# Designing a nanobody against a ribonuclease P protein

The target was the protein component of ribonuclease P, the enzyme that matures tRNA 5′ ends, from Actinomycetota.

Target sequence: MLPARHRLRAAKDFTTTTRAGARRSRGCVVVSGYLPAGATGPARVGLAIGKPVGNSVKRHAVSRRIRGVMASLVTDLPDGSLWVVRGLPGAAESATLAEDLRSAVAAVRGAL

Starting nanobody (112 residues): EVQLVESGGGLVQAGGSLRLSCVASGISVEINALAWYRQPPGNERDWVATIFEDGIHYADSVKGRFTVSRDNAKNTLYLQMNSLEPEDTATYYCWDDDNKIWGQGTLVTVSS

Structure prediction before any mutation:
Amino acid sequence: MLPARHRLRAAKDFTTTTRAGARRSRGCVVVSGYLPAGATGPARVGLAIGKPVGNSVKRHAVSRRIRGVMASLVTDLPDGSLWVVRGLPGAAESATLAEDLRSAVAAVRGAL
Amino acid sequence: EVQLVESGGGLVQAGGSLRLSCVASGISVEINALAWYRQPPGNERDWVATIFEDGIHYADSVKGRFTVSRDNAKNTLYLQMNSLEPEDTATYYCWDDDNKIWGQGTLVTVSS
């Protein structure tokens, strides 16, 4: 479970992260990360899981898997950083989703 | 205006091959996350393949038989379908995951 203090909520923060941030893809996930100058507070993570990923059951399952991985990583991410995890078509069928996500996050962190 | 136009569908005998095209306008097939889906008669749309950057990912049911490619100069995405089976009968759709746009579809019928 990803605690509320680590959740990205504002639509403008999603847009800023995806447009200004570093971006890396692995398998069927795309991770964007952005560290605003002077930012403080906990790292925040938002998810972008659209209807093409699957029905409501599949989307909830993918979201739970992504949030579980991110919960284990988030305290090690830079304070003030903003993160968006996008599930591409095929994410619900991926047996390697967790590994792909960890790899993509590591790659983005190295680019910050 | 973003548009995706599929073509190349038709009737083919089992074991045969067909190449589908998806001509894009208003976006770049080199940049956007794109996918092929198919909808068998009386069923929901099923994910077939995703292409994004250098990565291409396939549903297990089509691995080894279908190949996605693109021609950046023609702004066109292709789906090469080999060793076709009656179960591949469906309307095939191109999907732009960045703009959330479907094409109108092209019908493929595989007869035994």

Numbering is sequential along each chain, not by an antibody scheme. The target site brought together strand residues (R23, S25, V30, R86), loop residues (G27, C28, L88, P89, G90, E93) and the helical P52. The nanobody met it with its CDRs and with framework residues Y37 and W47.

All structures and binding outcomes here were computed, not measured. Each variant was built on, and compared with, the best design so far, called the working design.

## 1. T50S and D97S

The T50S and D97S substitutions were predicted to compromise affinity severely. Binder T50 (CDR2) had touched target P89 and hydrogen-bonded to its backbone. Binder D97 (CDR3) had also touched P89, and held target R86 by a salt bridge and a backbone hydrogen bond. The variant had no reliable pose. Lost charge pairing was a plausible cause, but the two changes could not be separated.

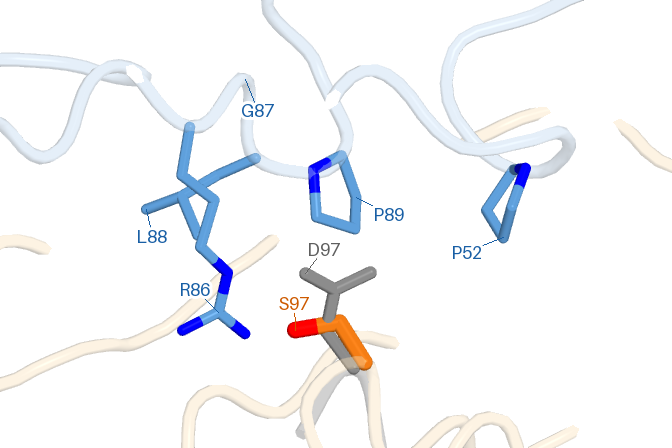
D97S on the earlier design's pose near target R86 and P89, with the old side chain gray, the new one orange and target residues blue. These views use one predicted model apiece and draw its polar contacts as dashes; the text goes by what most predictions agree on, which may be fewer bonds.

## 2. S28D and G55F

With S28D and G55F, the binder outperformed the working design in the prediction. Position 28 (CDR1) made no steady contact before or after. In CDR2, G55 had made none either, but F55 lay against target G27 and C28. This new packing may have outweighed several costs: binder E53 lost its salt bridge to target R23, binder H57 left G27, and binder K100 came near the like-charged R86. Both substitutions were carried forward.

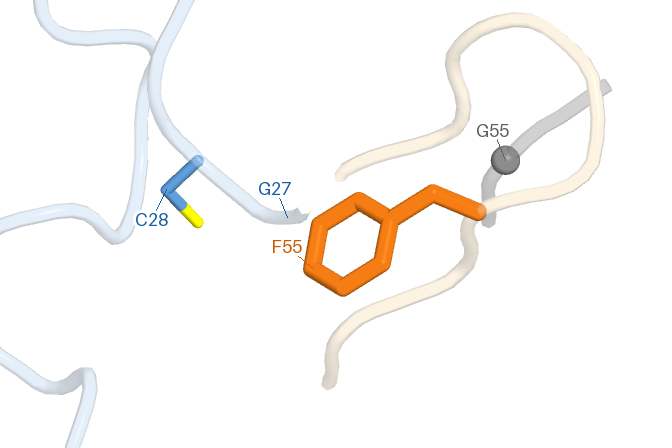
G55F beside target G27 and C28.

## 3. D28T

For D28T, the computed verdict was a gain. Neither side chain touched the target steadily, although binder H57 acquired a hydrogen bond to the backbone of target G90. The effect was presumably indirect, and the contacts did not show how it arose. T28 joined the working design.

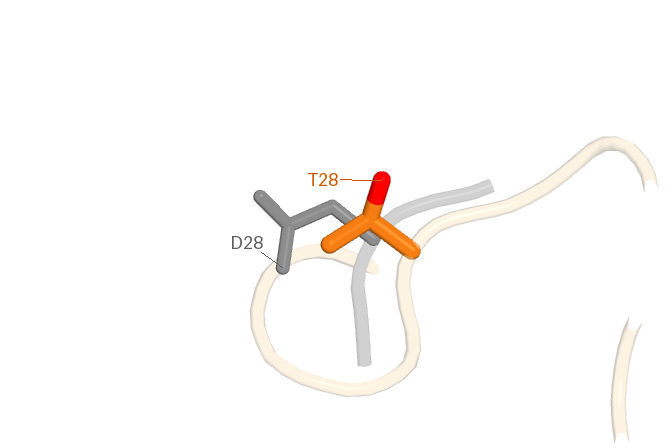
D28T, with no target residue close enough to draw.

## 4. F52L and E53D

The modelled grip of the F52L and E53D variant was about as tight as before. In CDR2, F52 had rested on target S25, V30 and L88, and E53 had hydrogen-bonded to S25. The smaller replacements only grazed those residues, which suggested that these contacts contributed little. The working design was unchanged.

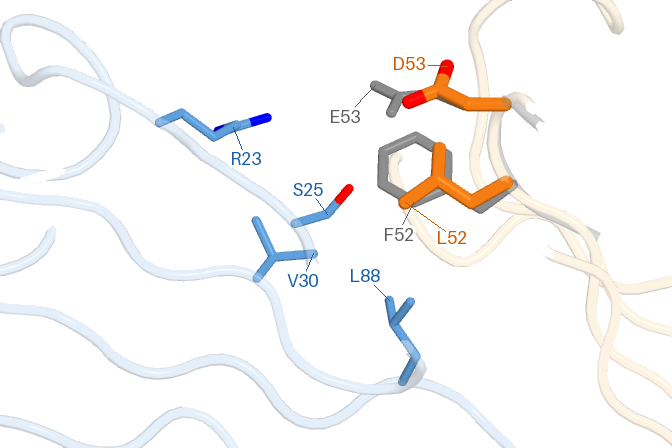
F52L and E53D near target R23, S25, V30 and L88.

## 5. A33D and D97M

A33D with D97M sharply reduced predicted affinity. Binder A33 (CDR1) had only brushed target R86 and L88. Aspartate there put a charge near a leucine, while methionine at 97 removed the charge that paired with R86. Either could have hurt, and no dependable pose emerged.

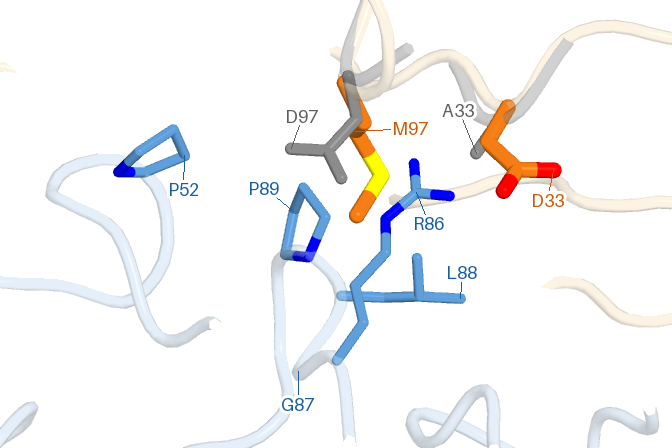
D97M and A33D on the earlier design's pose, near target R86, L88 and P89.

## 6. A35S and F52V

Carrying A35S and F52V, the binder was predicted to fall far short of the working design. S35 (CDR1) still touched target P89, as alanine had, and V52 kept S25 and L88 but not V30. Binder D97 gained contact with L88 but lost its backbone hydrogen bond to R86, while F55 left C28 and H57 lost its bond to G90. The disturbance thus spread beyond the substituted positions, and neither change could be singled out.

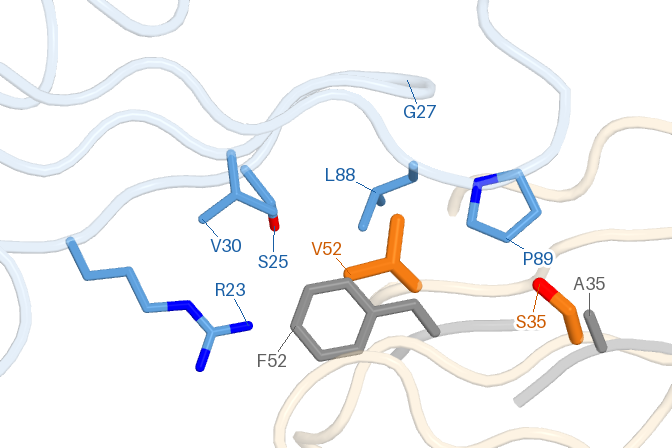
F52V and A35S near target S25, V30, L88 and P89.

## 7. D97G

D97G came out as a large predicted loss. Glycine had no side chain to pair with target R86 or rest on P89, and the binder could no longer be placed with confidence. As a lone substitution, it showed that the modelled interface depended on D97.

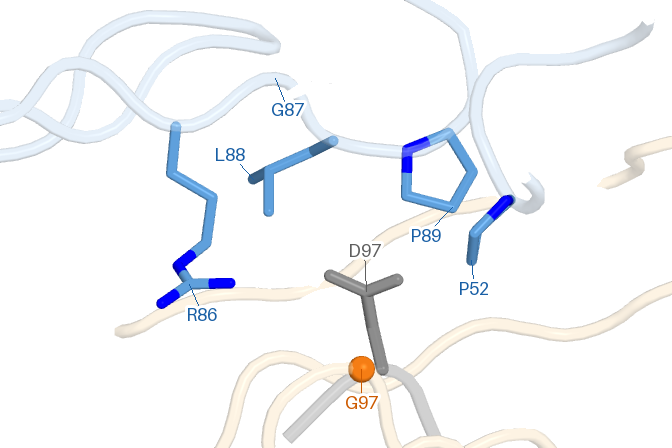
D97G near target R86 and P89.

## 8. I31L

The I31L variant's expected grip was essentially unchanged. Neither isomer at this CDR1 position made steady contact with the target, so the swap probably had little to disturb. I31 was kept.

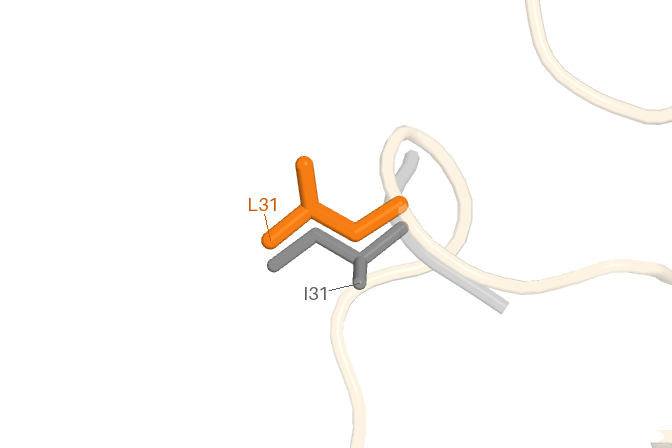
I31L, with no target residue close enough to draw.

## 9. A35F and D97E

A35F and D97E together were predicted to weaken binding greatly, and no credible pose was found. Glutamate preserved the charge facing target R86 but added a methylene, while phenylalanine put a ring where alanine had fitted against P89. Either misplaced charge or crowding could have been responsible.

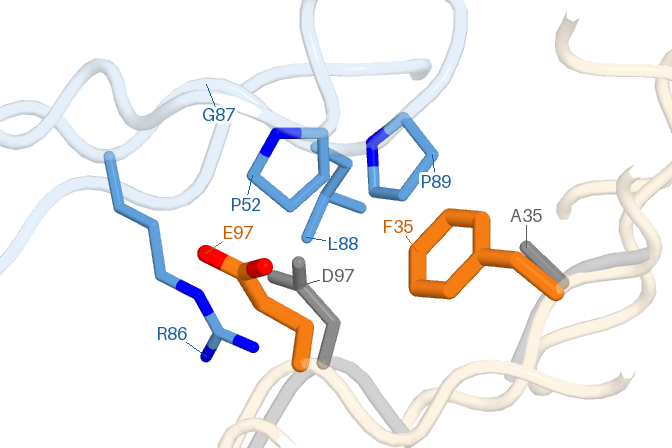
D97E and A35F on the earlier design's pose, near target R86 and P89.

## 10. F55D

With F55D, the binder badly underperformed the working design in the prediction. Aspartate traded the ring's packing on target G27 and C28 for a hydrogen bond to the G27 backbone. Binder H57 moved from G90 to G27, and E53 regained its salt bridge to R23. The added polar contacts apparently could not replace what the ring provided.

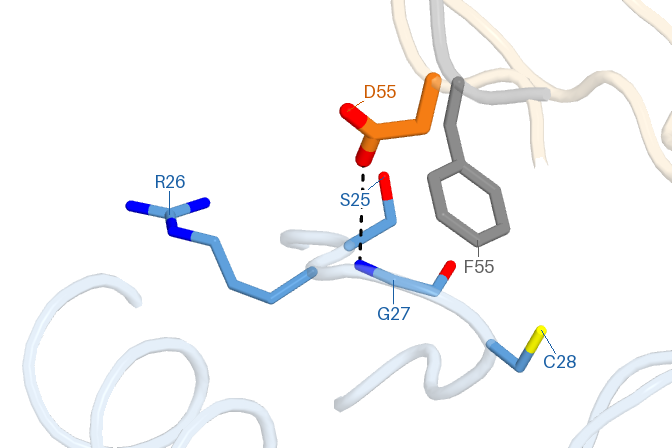
F55D beside target S25, R26, G27 and C28.

## 11. F55P

The computed verdict on F55P was a heavy loss. Proline made no steady target contact, and binder H57 again left G90 for G27. A nonpolar side chain was seemingly not enough without the reach to cover G27 and C28, and proline may also have strained the loop.

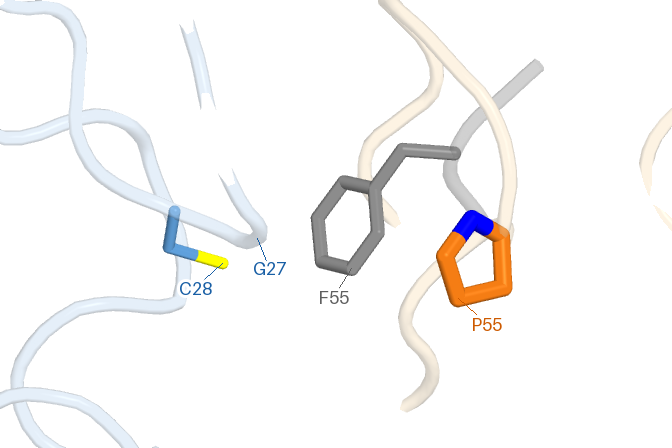
F55P beside target G27 and C28.

## 12. F55Q

The F55Q variant's modelled grip was much looser than before. Glutamine hydrogen-bonded to the backbone of target S25 and G27 instead of packing. Binder W47 gained a hydrogen bond to the P89 backbone, T50 touched L88, and E53 paired with R23. Yet H57 lost G90, as in both previous variants. This suggested that F55 both covered the target loop and helped position H57.

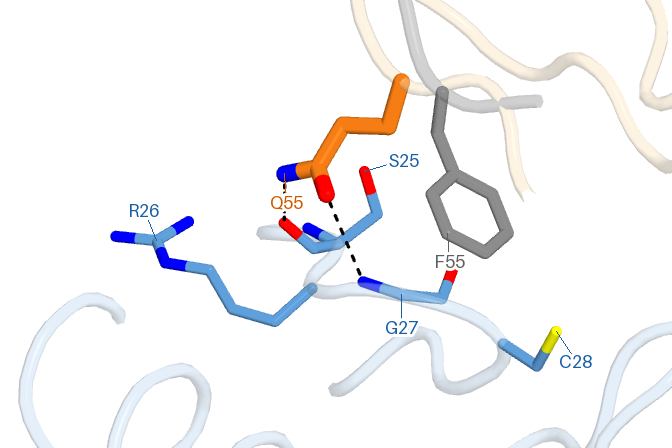
F55Q beside target S25, R26, G27 and C28.

## 13. A35G and D98E

A35G with D98E cut predicted affinity steeply, leaving no trustworthy pose. Glycine removed the methyl group that had touched target P89. Glutamate lengthened binder D98 (CDR3), which had formed a salt bridge with R86. Both changes were small, so a close fit may have mattered at one or both positions.

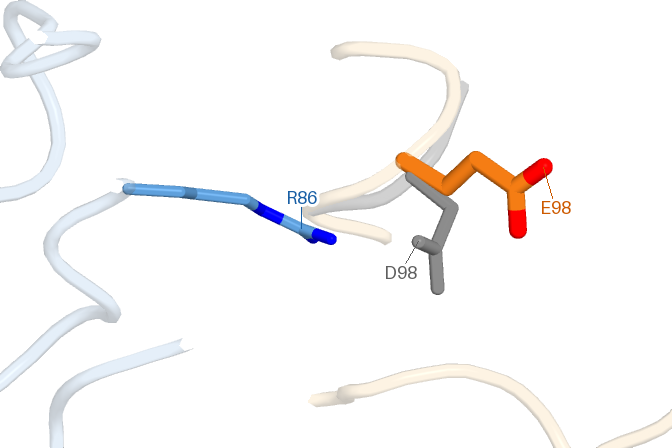
D98E on the earlier design's pose, near target R86.

## 14. A35Y and H57K

With A35Y and H57K, the binder was expected to perform far below the working design. Y35 reached target P52 as well as P89, while K57 touched P89 in place of histidine's contacts with C28 and G90. The pose shifted: binder E30, F52 and E53 met target R23, and Y37 lost both prolines, including its hydrogen bond to the P52 backbone. The bulky Y35 may have displaced Y37, though H57K could also have contributed.

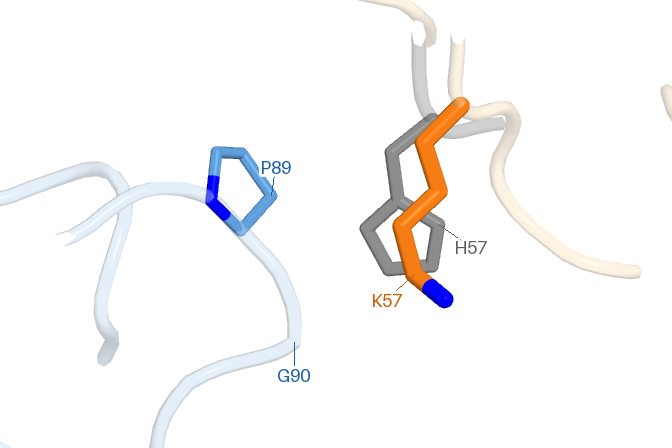
H57K near target P89 and G90, with the old binder laid onto the new pose.

## 15. F52L and I56R

For F52L with I56R, the predicted verdict was a gain. L52 only skimmed target S25, V30 and L88, and binder E53 lost its hydrogen bond to S25. Position 56 (CDR2) made no steady contact as either residue, so the contacts did not explain the improvement. F52L had appeared in a neutral pair earlier, which hinted at I56R without isolating it. Both were carried forward.

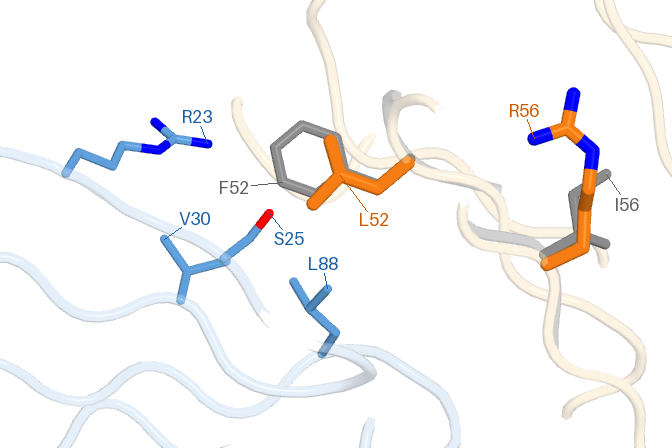
F52L and I56R, with target R23, S25, V30 and L88.

## 16. L52F and D97K

The L52F and D97K variant's computed grip was far looser, and its pose was uncertain. L52F restored a residue that earlier working designs had tolerated. D97K was therefore the likelier cause, since it replaced the salt-bridge partner of target R86 with a repelling positive charge.

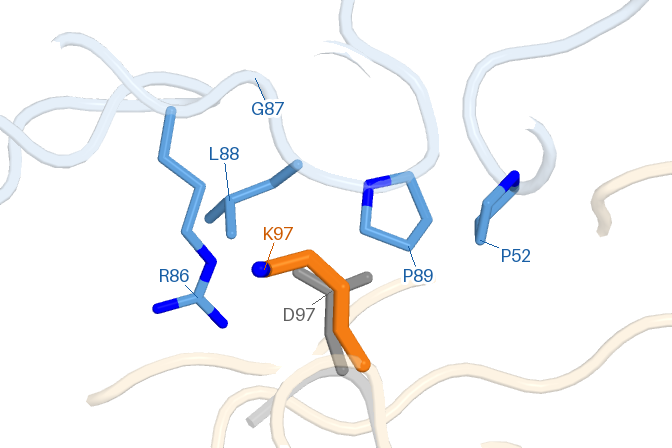
D97K on the earlier design's pose, near target R86 and P89.

## 17. D98Q

The D98Q substitution lowered predicted affinity. In the working design, D98 formed salt bridges with both target R23 and R86, whereas neutral glutamine made only a hydrogen bond to R86. Binder D97 also lost its backbone bond to R86, although A33 settled against L88. The two arginines appeared to favor a full negative charge.

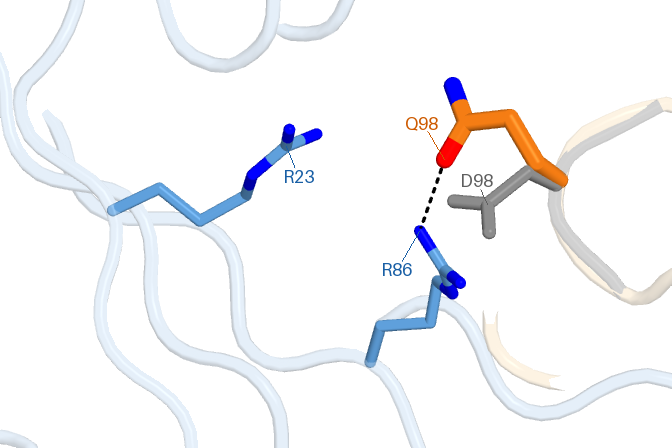
D98Q near target R23 and R86.

## 18. F55Y and D98Q

With F55Y and D98Q, the binder trailed the working design by a wide predicted margin. Y55 still lay on target G27 and C28, and binder A33 met L88, but Q98 hardly reached R86. The drop exceeded that of D98Q alone, suggesting that the added hydroxyl carried a cost in this combination despite the preserved packing.

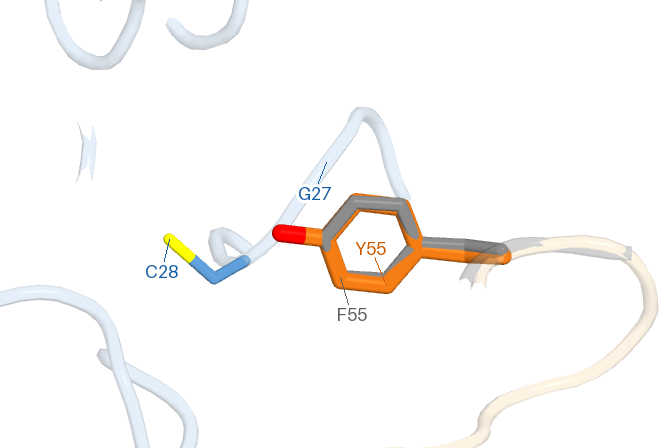
F55Y beside target G27 and C28.

## 19. T50R and F55H

T50R with F55H was computed to be a large loss, with no convincing pose. A long, charged arginine replaced the threonine that hydrogen-bonded to the backbone of target P89, and a smaller, more polar ring replaced the phenylalanine on G27 and C28. Either might have disrupted the fit.

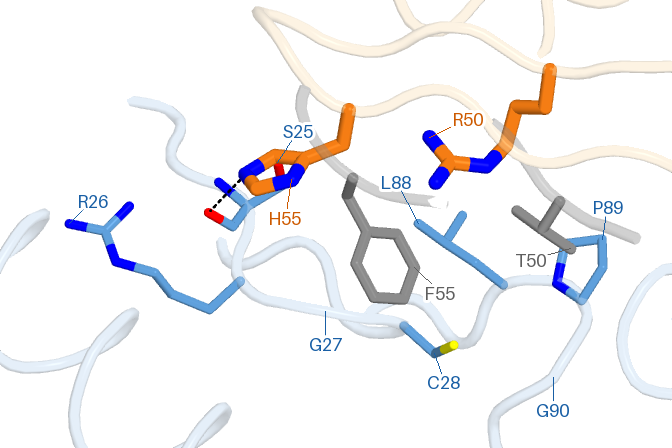
F55H and T50R on the earlier design's pose, near target G27, C28 and P89.

## The final design

Variant 15 was the best overall, with a confidently modelled interface and far better predicted binding than the start. It differed from the start by S28T, F52L, G55F and I56R.

Final sequence: EVQLVESGGGLVQAGGSLRLSCVASGITVEINALAWYRQPPGNERDWVATILEDFRHYADSVKGRFTVSRDNAKNTLYLQMNSLEPEDTATYYCWDDDNKIWGQGTLVTVSS

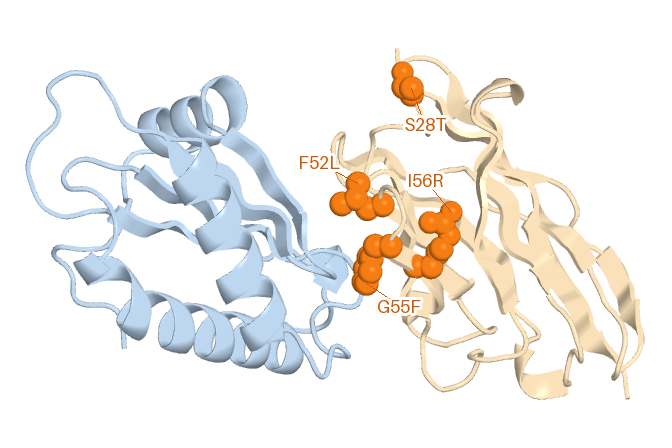
The final complex, with the target pale blue, the binder pale orange and side chains that differ from the start as orange spheres.

## What the target wanted

The predictions favored aspartates at binder positions 97 and 98, both facing target R86, with D98 also reaching R23. Every variant that replaced either one fared worse, although only D97G and D98Q were tested alone.

On target G27 and C28, they favored the nonpolar aromatic ring of F55, accompanied by H57 touching C28 and bonding to the G90 backbone. Aspartate, glutamine and proline were each poor replacements for F55, even where they added hydrogen bonds.

Around target P52 and P89, the best model used the aromatic Y37, W47 and W95, which were never varied, together with the small A35 and hydrogen-bonding T50. Changes at 35, 50 and 57 all came in pairs that fared poorly, so the case for keeping those residues was less direct. Position 52 tolerated phenylalanine or leucine, and the gains involving T28 and R56 came without steady contacts of their own.

Overall, the predictions argued against removing the negative charge opposite R86 or trading the packing at position 55 for polar contacts, and more tentatively against adding bulk beside P89.